# Mutational review of a minibinder against tail tube protein gp19

The target was the T4-like virus tail tube protein gp19 from Calidithermus.

Target sequence: MSAIPVNAAFFSVEFGDKLKGVFREMSGLGSENEVTQQRATNAKGEVIWFQIPGNLKWNPVTLKQGITTDASSLSLWNWRKEIEEGKYEAAKTNGSIVMYNQAGEEVARWNFEGAWPSKISGPAPNANSNEVAIEELTLVYDKYIRVK

Starting binder: DSVWDALAEILRRDLREYRRNGGSRKALREIKREFLREYRRRFGPLSSLEDAILAFLFEQFLREALENPENEDEEIKRFLRAIRNVRRRHRRQ

Here is the predicted structure of the unmutated complex.
């Protein structure tokens, strides 16, 4: 019997026809609000600070040590090319990231809206293989919902 | 008695030969190619995502099995259980 480790075994990633792959690591996912402080004086003459919520910010997600097929690798490069050419709205794609444990069971799922790749690095080509390695992929997105 | 037993035996045989022949990266690539070929023969063509998942899990399996040869059979069982579970998930779509 093993305790259920927090470490995921792998993450599958699917964003339409732009990307289908598997990554070992995921980090950075989350949201936060900017906070503006506003100064006021209370009835005792003391300075107090109000915390005023600012813009909602969705943090980019970073995926590392990934593998895609040759076809998905080409699609991923074309997806990145759309961004380089300034076609941001056309590039936005909905998709999902799924976390699996070492038994191959789904343990978490995030659904993304409006995603696009802000960074791709790697890969060394896999000679004599239809798999293409990705060292790092960073996705920005408009929002996510964790559904599991 | 099952397809999974047949796949396990293929892996046992290939790893045994790999170790008897001194081991090389070329031999490891051939083991992977043979496994995927036999898997597809028994289960049919795979989606692009399924191919990526299997490739990823196979590399992890090989690493663990080669680093821990005393646990090889357990690593084979773990690997095949994982791809079996992934397959069940994708077949329910």
């Amino acid at each position: 019997m093993s305790a259920i480790p927090v470490n995921a075994a792998f993450f599958s990633v699917e964003f339409g026809d732009k990307l289908k792959g598997v990554f070992r690591e995921m980090s950075g996912l989350g949201s936060e609000n900017e906070v503006t402080q506003q100064r006021a004086t209370n009835a005792k003459g003391e300075v107090i600070w109000f915390q005023i919520p600012g813009n909602l910010k969705w943090n980019p997600v970073t995926l590392k040590q990934g593998i895609t097929t040759d076809a998905s690798s080409l699609s991923l490069w074309n997806w990145r090319k759309e961004i380089e050419e300034g076609k941001y709205e056309a590039a936005k794609t909905n998709g999902s990231i799924v976390m699996y444990n070492q038994a191959g069971e789904e343990v978490a799922r995030w659904n993304f809206e409006g995603a696009w790749p802000s960074k791709i690095s790697g890969p060394a080509p896999n000679a004599n293989s239809n798999e293409v390695a990705i060292e790092e992929l960073t996705l920005v997105y408009d929002k996510y919902i964790r559904v599991k | 008695d099952s397809v999974w037993d047949a796949l396990a035996e293929i892996l046992r045989r290939d790893l045994r030969e790999y170790r008897r022949n001194g081991g090389s990266r070329k031999a490891l690539r051939e083991i992977k190619r043979e496994f995927l070929r036999e898997y597809r023969r028994r289960f049919g063509p795979l989606s692009s995502l399924e191919d990526a998942i299997l490739a990823f899990l196979f590399e992890q399996f090989l690493r663990e099995a080669l680093e821990n040869p005393e646990n090889e059979d357990e690593e084979i069982k773990r690997f095949l259980r994982a791809i079996r579970n992934v397959r069940r998930r994708h077949r329910r779509q």

All structures and binding outcomes here were computed rather than measured.

## Trial 1: Positions 52, 55 and 56

Binder alanine 52 was changed to leucine, alanine 55 to proline and phenylalanine 56 to alanine. The alanines had touched target Gly21 and Glu131, respectively, while the ring had contacted Phe10, Val22, Phe23, Arg24 and Ile67.

According to the prediction, the variant held the target less well. The pose shifted, and Ala56 retained only target Phe10 and Val22. Losing the ring and putting proline inside a helix were both plausible causes.

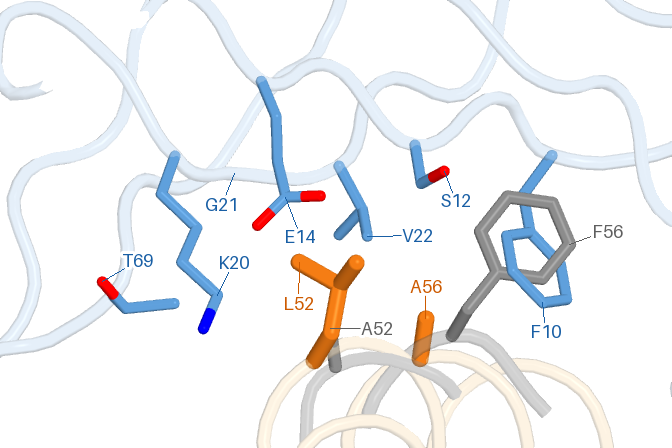
Alanine 52 to leucine and phenylalanine 56 to alanine near target Phe10, Gly21 and Val22, with the old binder overlaid on the new pose (old side chains gray, new orange, target blue). The close-ups each come from a single predicted structure, whose polar contacts are dashed; some don't hold up in repeat predictions, and the text doesn't count them.

## Trial 2: Position 86

Binder valine 86, which lay against target Tyr100 and Gly104, became isoleucine.

Predicted binding strength was about level with the parent sequence, which was retained. Ile86 met the same partners, so its extra carbon apparently added little.

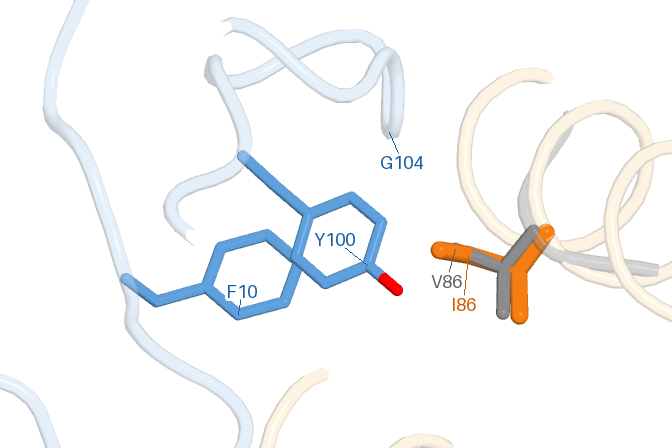
Valine 86 to isoleucine beside target Phe10, Tyr100 and Gly104.

## Trial 3: Position 82

Binder alanine 82, which grazed target residues Gln102 to Gly104, became arginine.

The mutation was computed to be roughly neutral and was not kept. Arg82 hydrogen-bonded to the backbone of target Gln102, but binder Gln60 lost its bond to target Arg24, perhaps cancelling the gain.

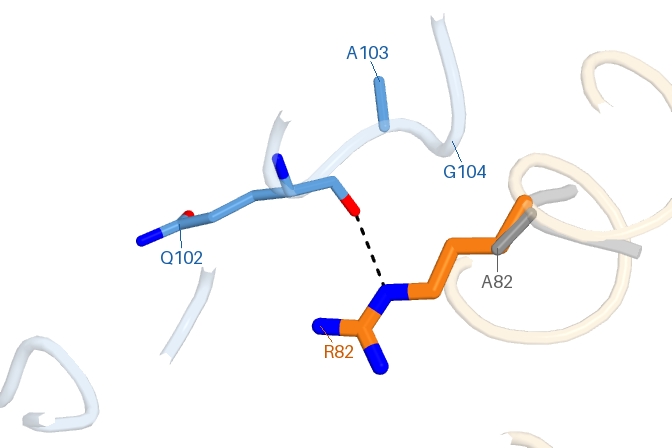
Arginine replacing alanine 82 near target Gln102, Ala103 and Gly104.

## Trial 4: Positions 32, 78 and 89

The binder mutations were lysine 32 to leucine, arginine 78 to serine and arginine 89 to alanine. Lys32 and Arg89 had formed salt bridges with target Glu131 and Glu106, respectively; Arg78 had only brushed Gln102.

Modelled binding was essentially unchanged, and the parent sequence stayed. Both bridges disappeared, suggesting they contributed little, although removing Arg89 may also have relieved repulsion from target Arg109.

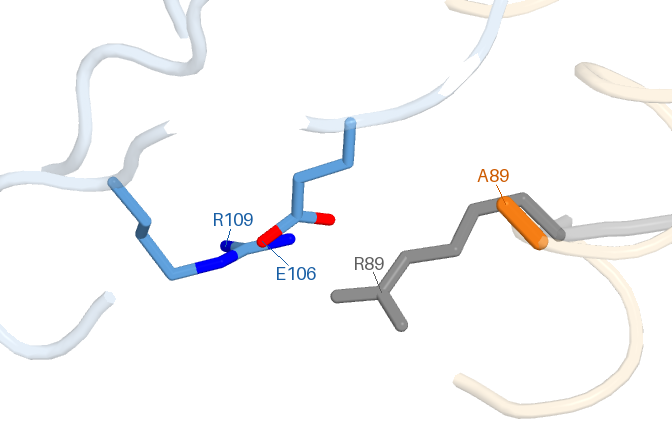
Arginine 89 to alanine, with target Glu106 and Arg109.

## Trial 5: Positions 33, 57 and 81

Binder arginine 33 became serine, leucine 57 tyrosine and arginine 81 lysine. Leu57 had rested on target Phe10, Arg81 had skimmed Ala103, and Arg33 had no stable partner.

With these mutations, predicted binding declined. Tyr57 kept target Phe10, reached Gly104 and hydrogen-bonded to the Asn101 backbone, so the contacts did not readily explain the loss.

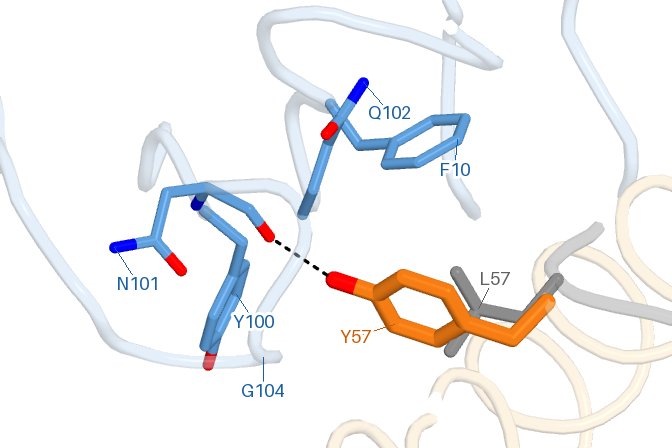
Leucine 57 to tyrosine among target Phe10, Asn101 and Gly104.

## Trial 6: Positions 32, 56 and 89

This trial combined binder lysine 32 to arginine, phenylalanine 56 to leucine and arginine 89 to lysine. The originals had supplied the two salt bridges and the ring over the target's Phe10 patch.

Predicted affinity went down. Lys89 preserved its bridge, Arg32 did not, and Leu56 no longer reached target Phe23 or Ile67. Since the bridges had looked dispensable in trial 4, the smaller side chain at 56 was the likelier cause.

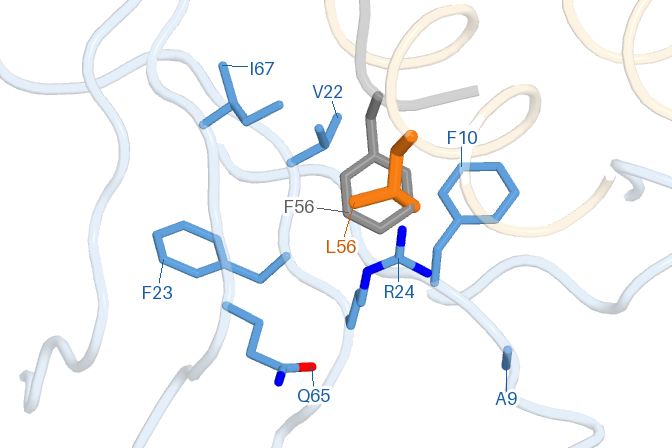
Phenylalanine 56 to leucine, facing target Phe10, Val22, Phe23, Arg24 and Ile67.

## Trial 7: Position 51

Binder aspartate 51, in marginal contact with target Thr69, became phenylalanine.

The prediction had this variant holding the target better, and it became the parent sequence. Phe51 lay against target Thr69, Asn130 and Glu131. The ring probably buried more surface, and removing a negative charge near Glu131 may also have helped.

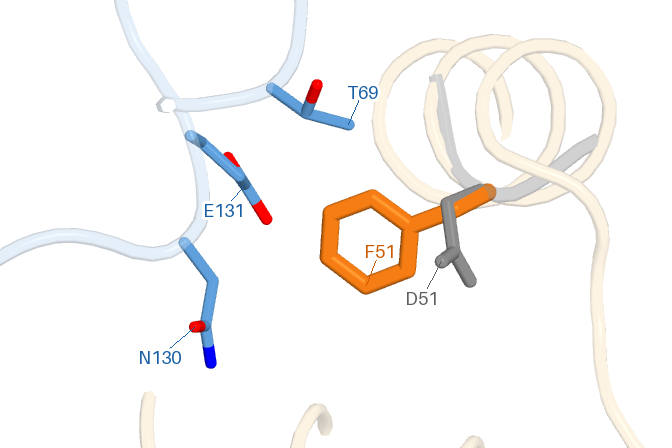
Aspartate 51 to phenylalanine beside target Thr69, Asn130 and Glu131.

## Trial 8: Positions 48, 52 and 77

Binder serine 48 was changed to glutamate, alanine 52 to leucine and lysine 77 to alanine. Ser48 had touched target Lys20 and Ala52 had touched Gly21; Lys77 had no lasting contact.

Computed binding strength exceeded that of the parent sequence, and all three were carried forward. Glu48 gained a hydrogen bond to target Thr69, while Leu52 extended to Ile67, Thr68 and Thr69, plausibly filling space that alanine had left. Neither was isolated, but Leu52 now looked an unlikely sole cause of the loss in trial 1.

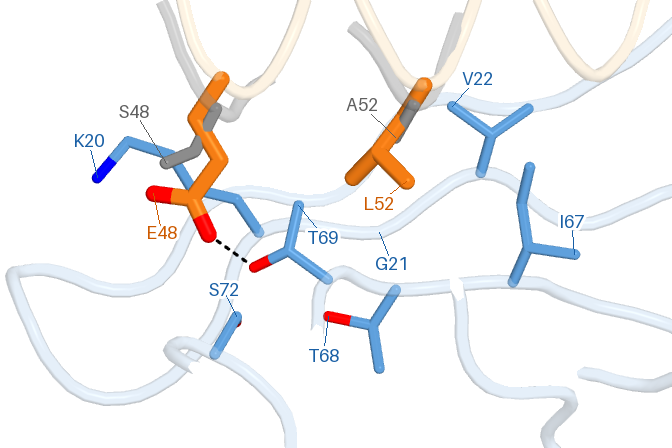
Serine 48 to glutamate and alanine 52 to leucine near target Lys20, Gly21, Ile67 and Thr69.

## Trial 9: Positions 48, 49 and 52

Binder glutamate 48 became arginine, leucine 49 isoleucine and leucine 52 asparagine. Glu48 had bonded to target Thr69, Leu49 had touched Ser12, and Leu52 had spanned Gly21 and Ile67 through Thr69.

The combination was predicted to be strongly detrimental. Ile49 gained contacts, but Arg48 lost the hydrogen bond and placed a positive charge by target Lys20. Asn52 bonded to the Lys20 backbone yet gave up most of leucine's nonpolar packing, probably a poor exchange.

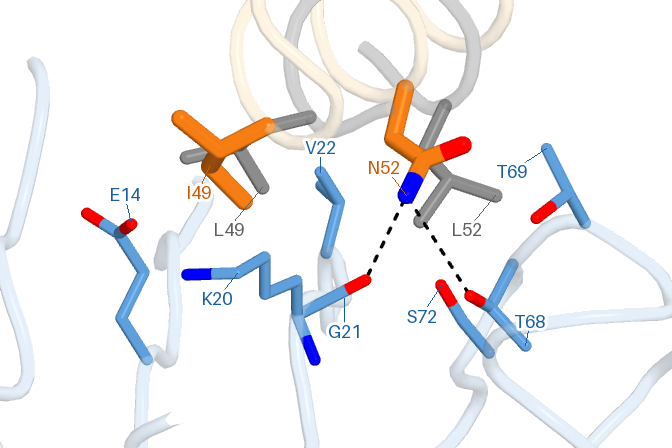
Leucine 49 to isoleucine and leucine 52 to asparagine, with target Glu14, Lys20, Gly21 and Thr68.

## Trial 10: Positions 56, 85 and 86

The binder mutations were phenylalanine 56 to tyrosine, asparagine 85 to serine and valine 86 to leucine. Phe56 had covered the target's Phe10 patch, Asn85 had bonded to the Ala103 backbone, and Val86 had met Gly104.

Modelled binding weakened. Tyr56 retained only target Phe10 and Val22, perhaps because its hydroxyl fitted poorly. Ser85 bonded to the target's Gly104 backbone instead, and Leu86 scarcely reached that residue, so the cause could have been shared.

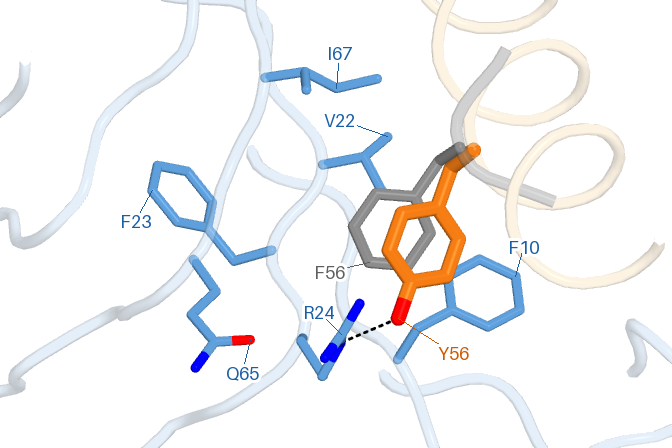
Phenylalanine 56 to tyrosine near target Phe10, Val22, Arg24 and Ile67.

## Trial 11: Positions 52, 56 and 81

Binder leucine 52 became phenylalanine, phenylalanine 56 tryptophan and arginine 81 methionine. The first two had shared target Ile67, while Arg81 had grazed Ala103.

Once these were introduced, predicted binding declined sharply. No reliable pose emerged, leaving the new contacts unknown. Enlarging two side chains a helical turn apart may have overcrowded the interface.

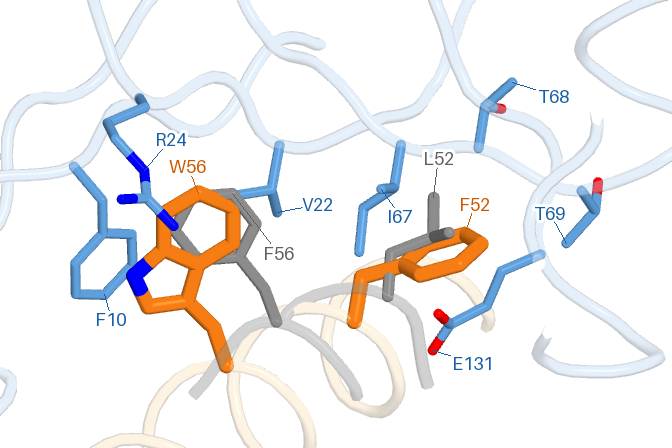
Leucine 52 to phenylalanine and phenylalanine 56 to tryptophan, with target Phe10, Val22 and Ile67.

## Trial 12: Position 55

Binder alanine 55, lightly touching target Ile67 and Glu131, became isoleucine.

Predicted affinity stayed about the same, and alanine was retained. Ile55 leaned on target Glu131, a charged partner that presumably offered little reward for added hydrophobic bulk.

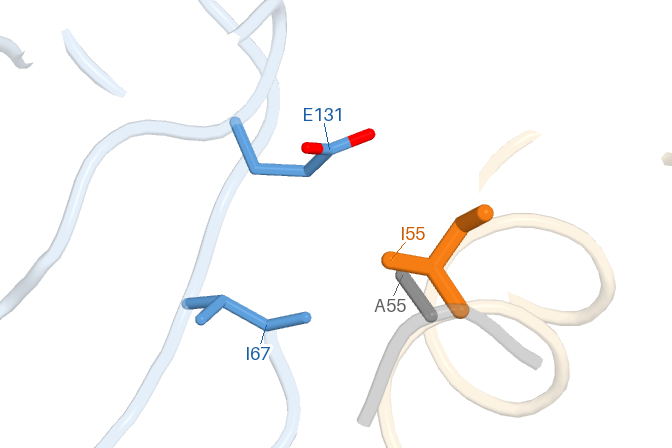
Alanine 55 to isoleucine beside target Ile67 and Glu131.

## Trial 13: Positions 49, 53 and 86

Binder leucine 49 became isoleucine, isoleucine 53 leucine and valine 86 isoleucine. They had contacted, respectively, target Ser12, Phe10 with Val22, and Gly104.

This variant was predicted to hold the target better and became the parent sequence. Ile49 added target Glu14, Leu53 added Tyr100, and binder Gln60 gained a hydrogen bond to target Gln102. Ile86 had been neutral in an earlier background, so a closer fit at 49 or 53 seemed the likelier explanation.

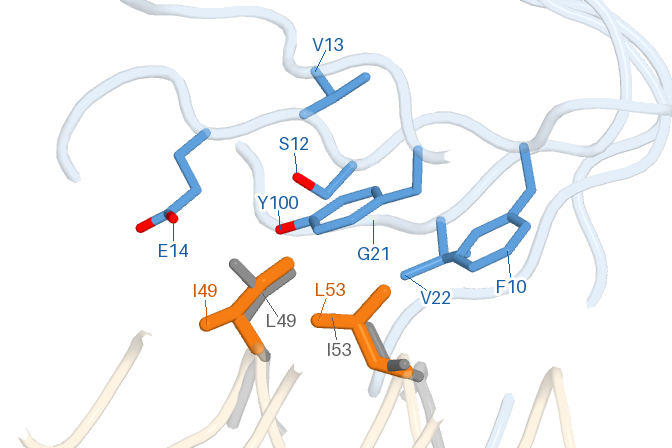
Leucine 49 to isoleucine and isoleucine 53 to leucine near target Phe10, Ser12, Glu14 and Tyr100.

## Trial 14: Positions 60, 85 and 86

This trial combined binder glutamine 60 to glutamate, asparagine 85 to lysine and isoleucine 86 to lysine. Gln60 had hydrogen-bonded to target Arg24 and Gln102, Asn85 had bonded to the Ala103 backbone, and Ile86 had rested on Gly104.

Computed binding strength fell far below that of the parent sequence, without a trustworthy pose. Burying lysine charges against the target's Gly104 loop may have been costly, though no mutation was isolated.

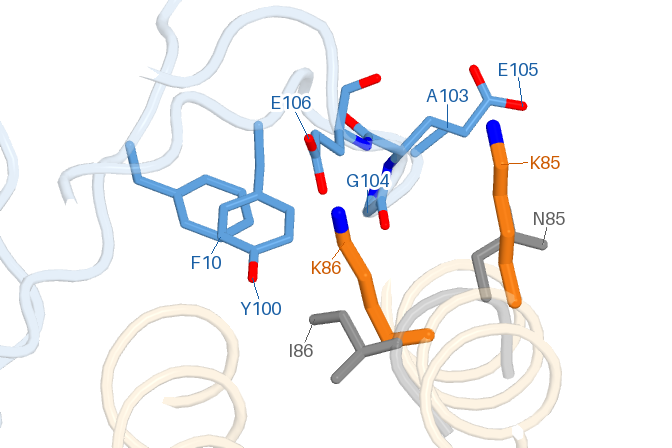
Asparagine 85 and isoleucine 86 to lysine, overlaid on the earlier pose near target Ala103 and Gly104.

## Trial 15: Positions 48, 51 and 52

Binder glutamate 48 became tyrosine, phenylalanine 51 proline and leucine 52 alanine. All three had converged on target Thr69.

The set was predicted to be severely detrimental, and the binder could not be placed with confidence. Side chains from two earlier gains had been removed, and proline may also have distorted the helix.

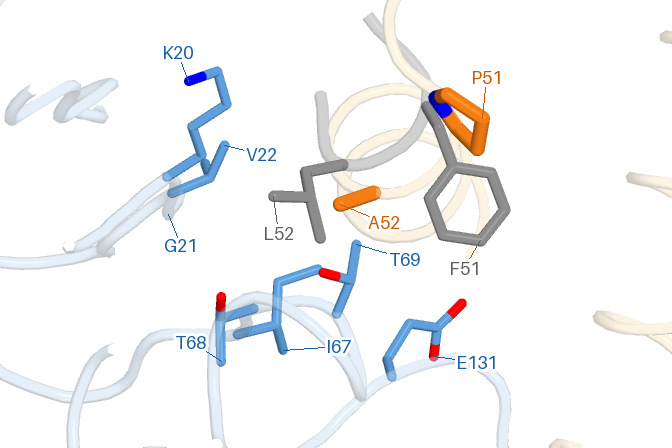
Phenylalanine 51 to proline and leucine 52 to alanine, overlaid on the earlier pose near target Ile67, Thr69 and Glu131.

## The resulting design and the target's preferences

The best design came from trial 13, with a confidently modelled interface and far better predicted binding than the start. It carried Glu48, Ile49, Phe51, Leu52, Leu53, Ala77 and Ile86.

Final binder: DSVWDALAEILRRDLREYRRNGGSRKALREIKREFLREYRRRFGPLSEIEFLLLAFLFEQFLREALENPENEDEEIARFLRAIRNIRRRHRRQ

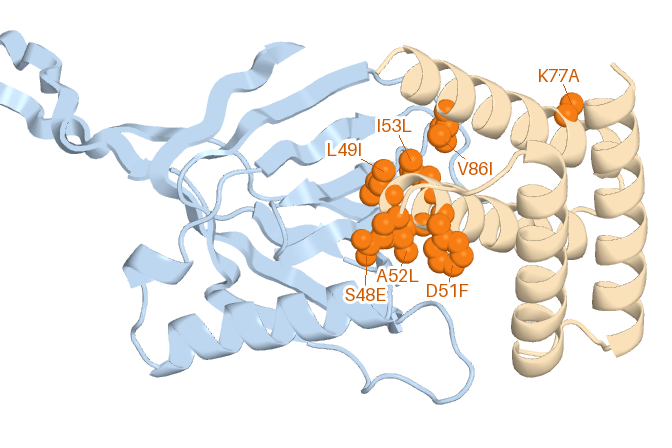
The final complex, with the target pale blue, the binder pale orange and mutated side chains as orange spheres.

The predictions favored a largely hydrophobic face on the binder's third helix. Phe56 covered target Phe10, Val22 and Ile67, and every variant replacing it fared worse, although always alongside other mutations. Phe51, against the target's Thr69 and Asn130 loops, was the only gain isolated to one mutation. Medium aliphatic side chains suited binder positions 49, 52, 53 and 57, while Glu48, Gln60 and Asn85 supplied hydrogen bonds.

Extra bulk at binder positions 55 and 82 earned little, and the salt bridges from 32 and 89 appeared optional. The predictions argued against combinations that put proline in the third helix, asparagine at 52, larger rings at both 52 and 56, or lysines at 85 and 86.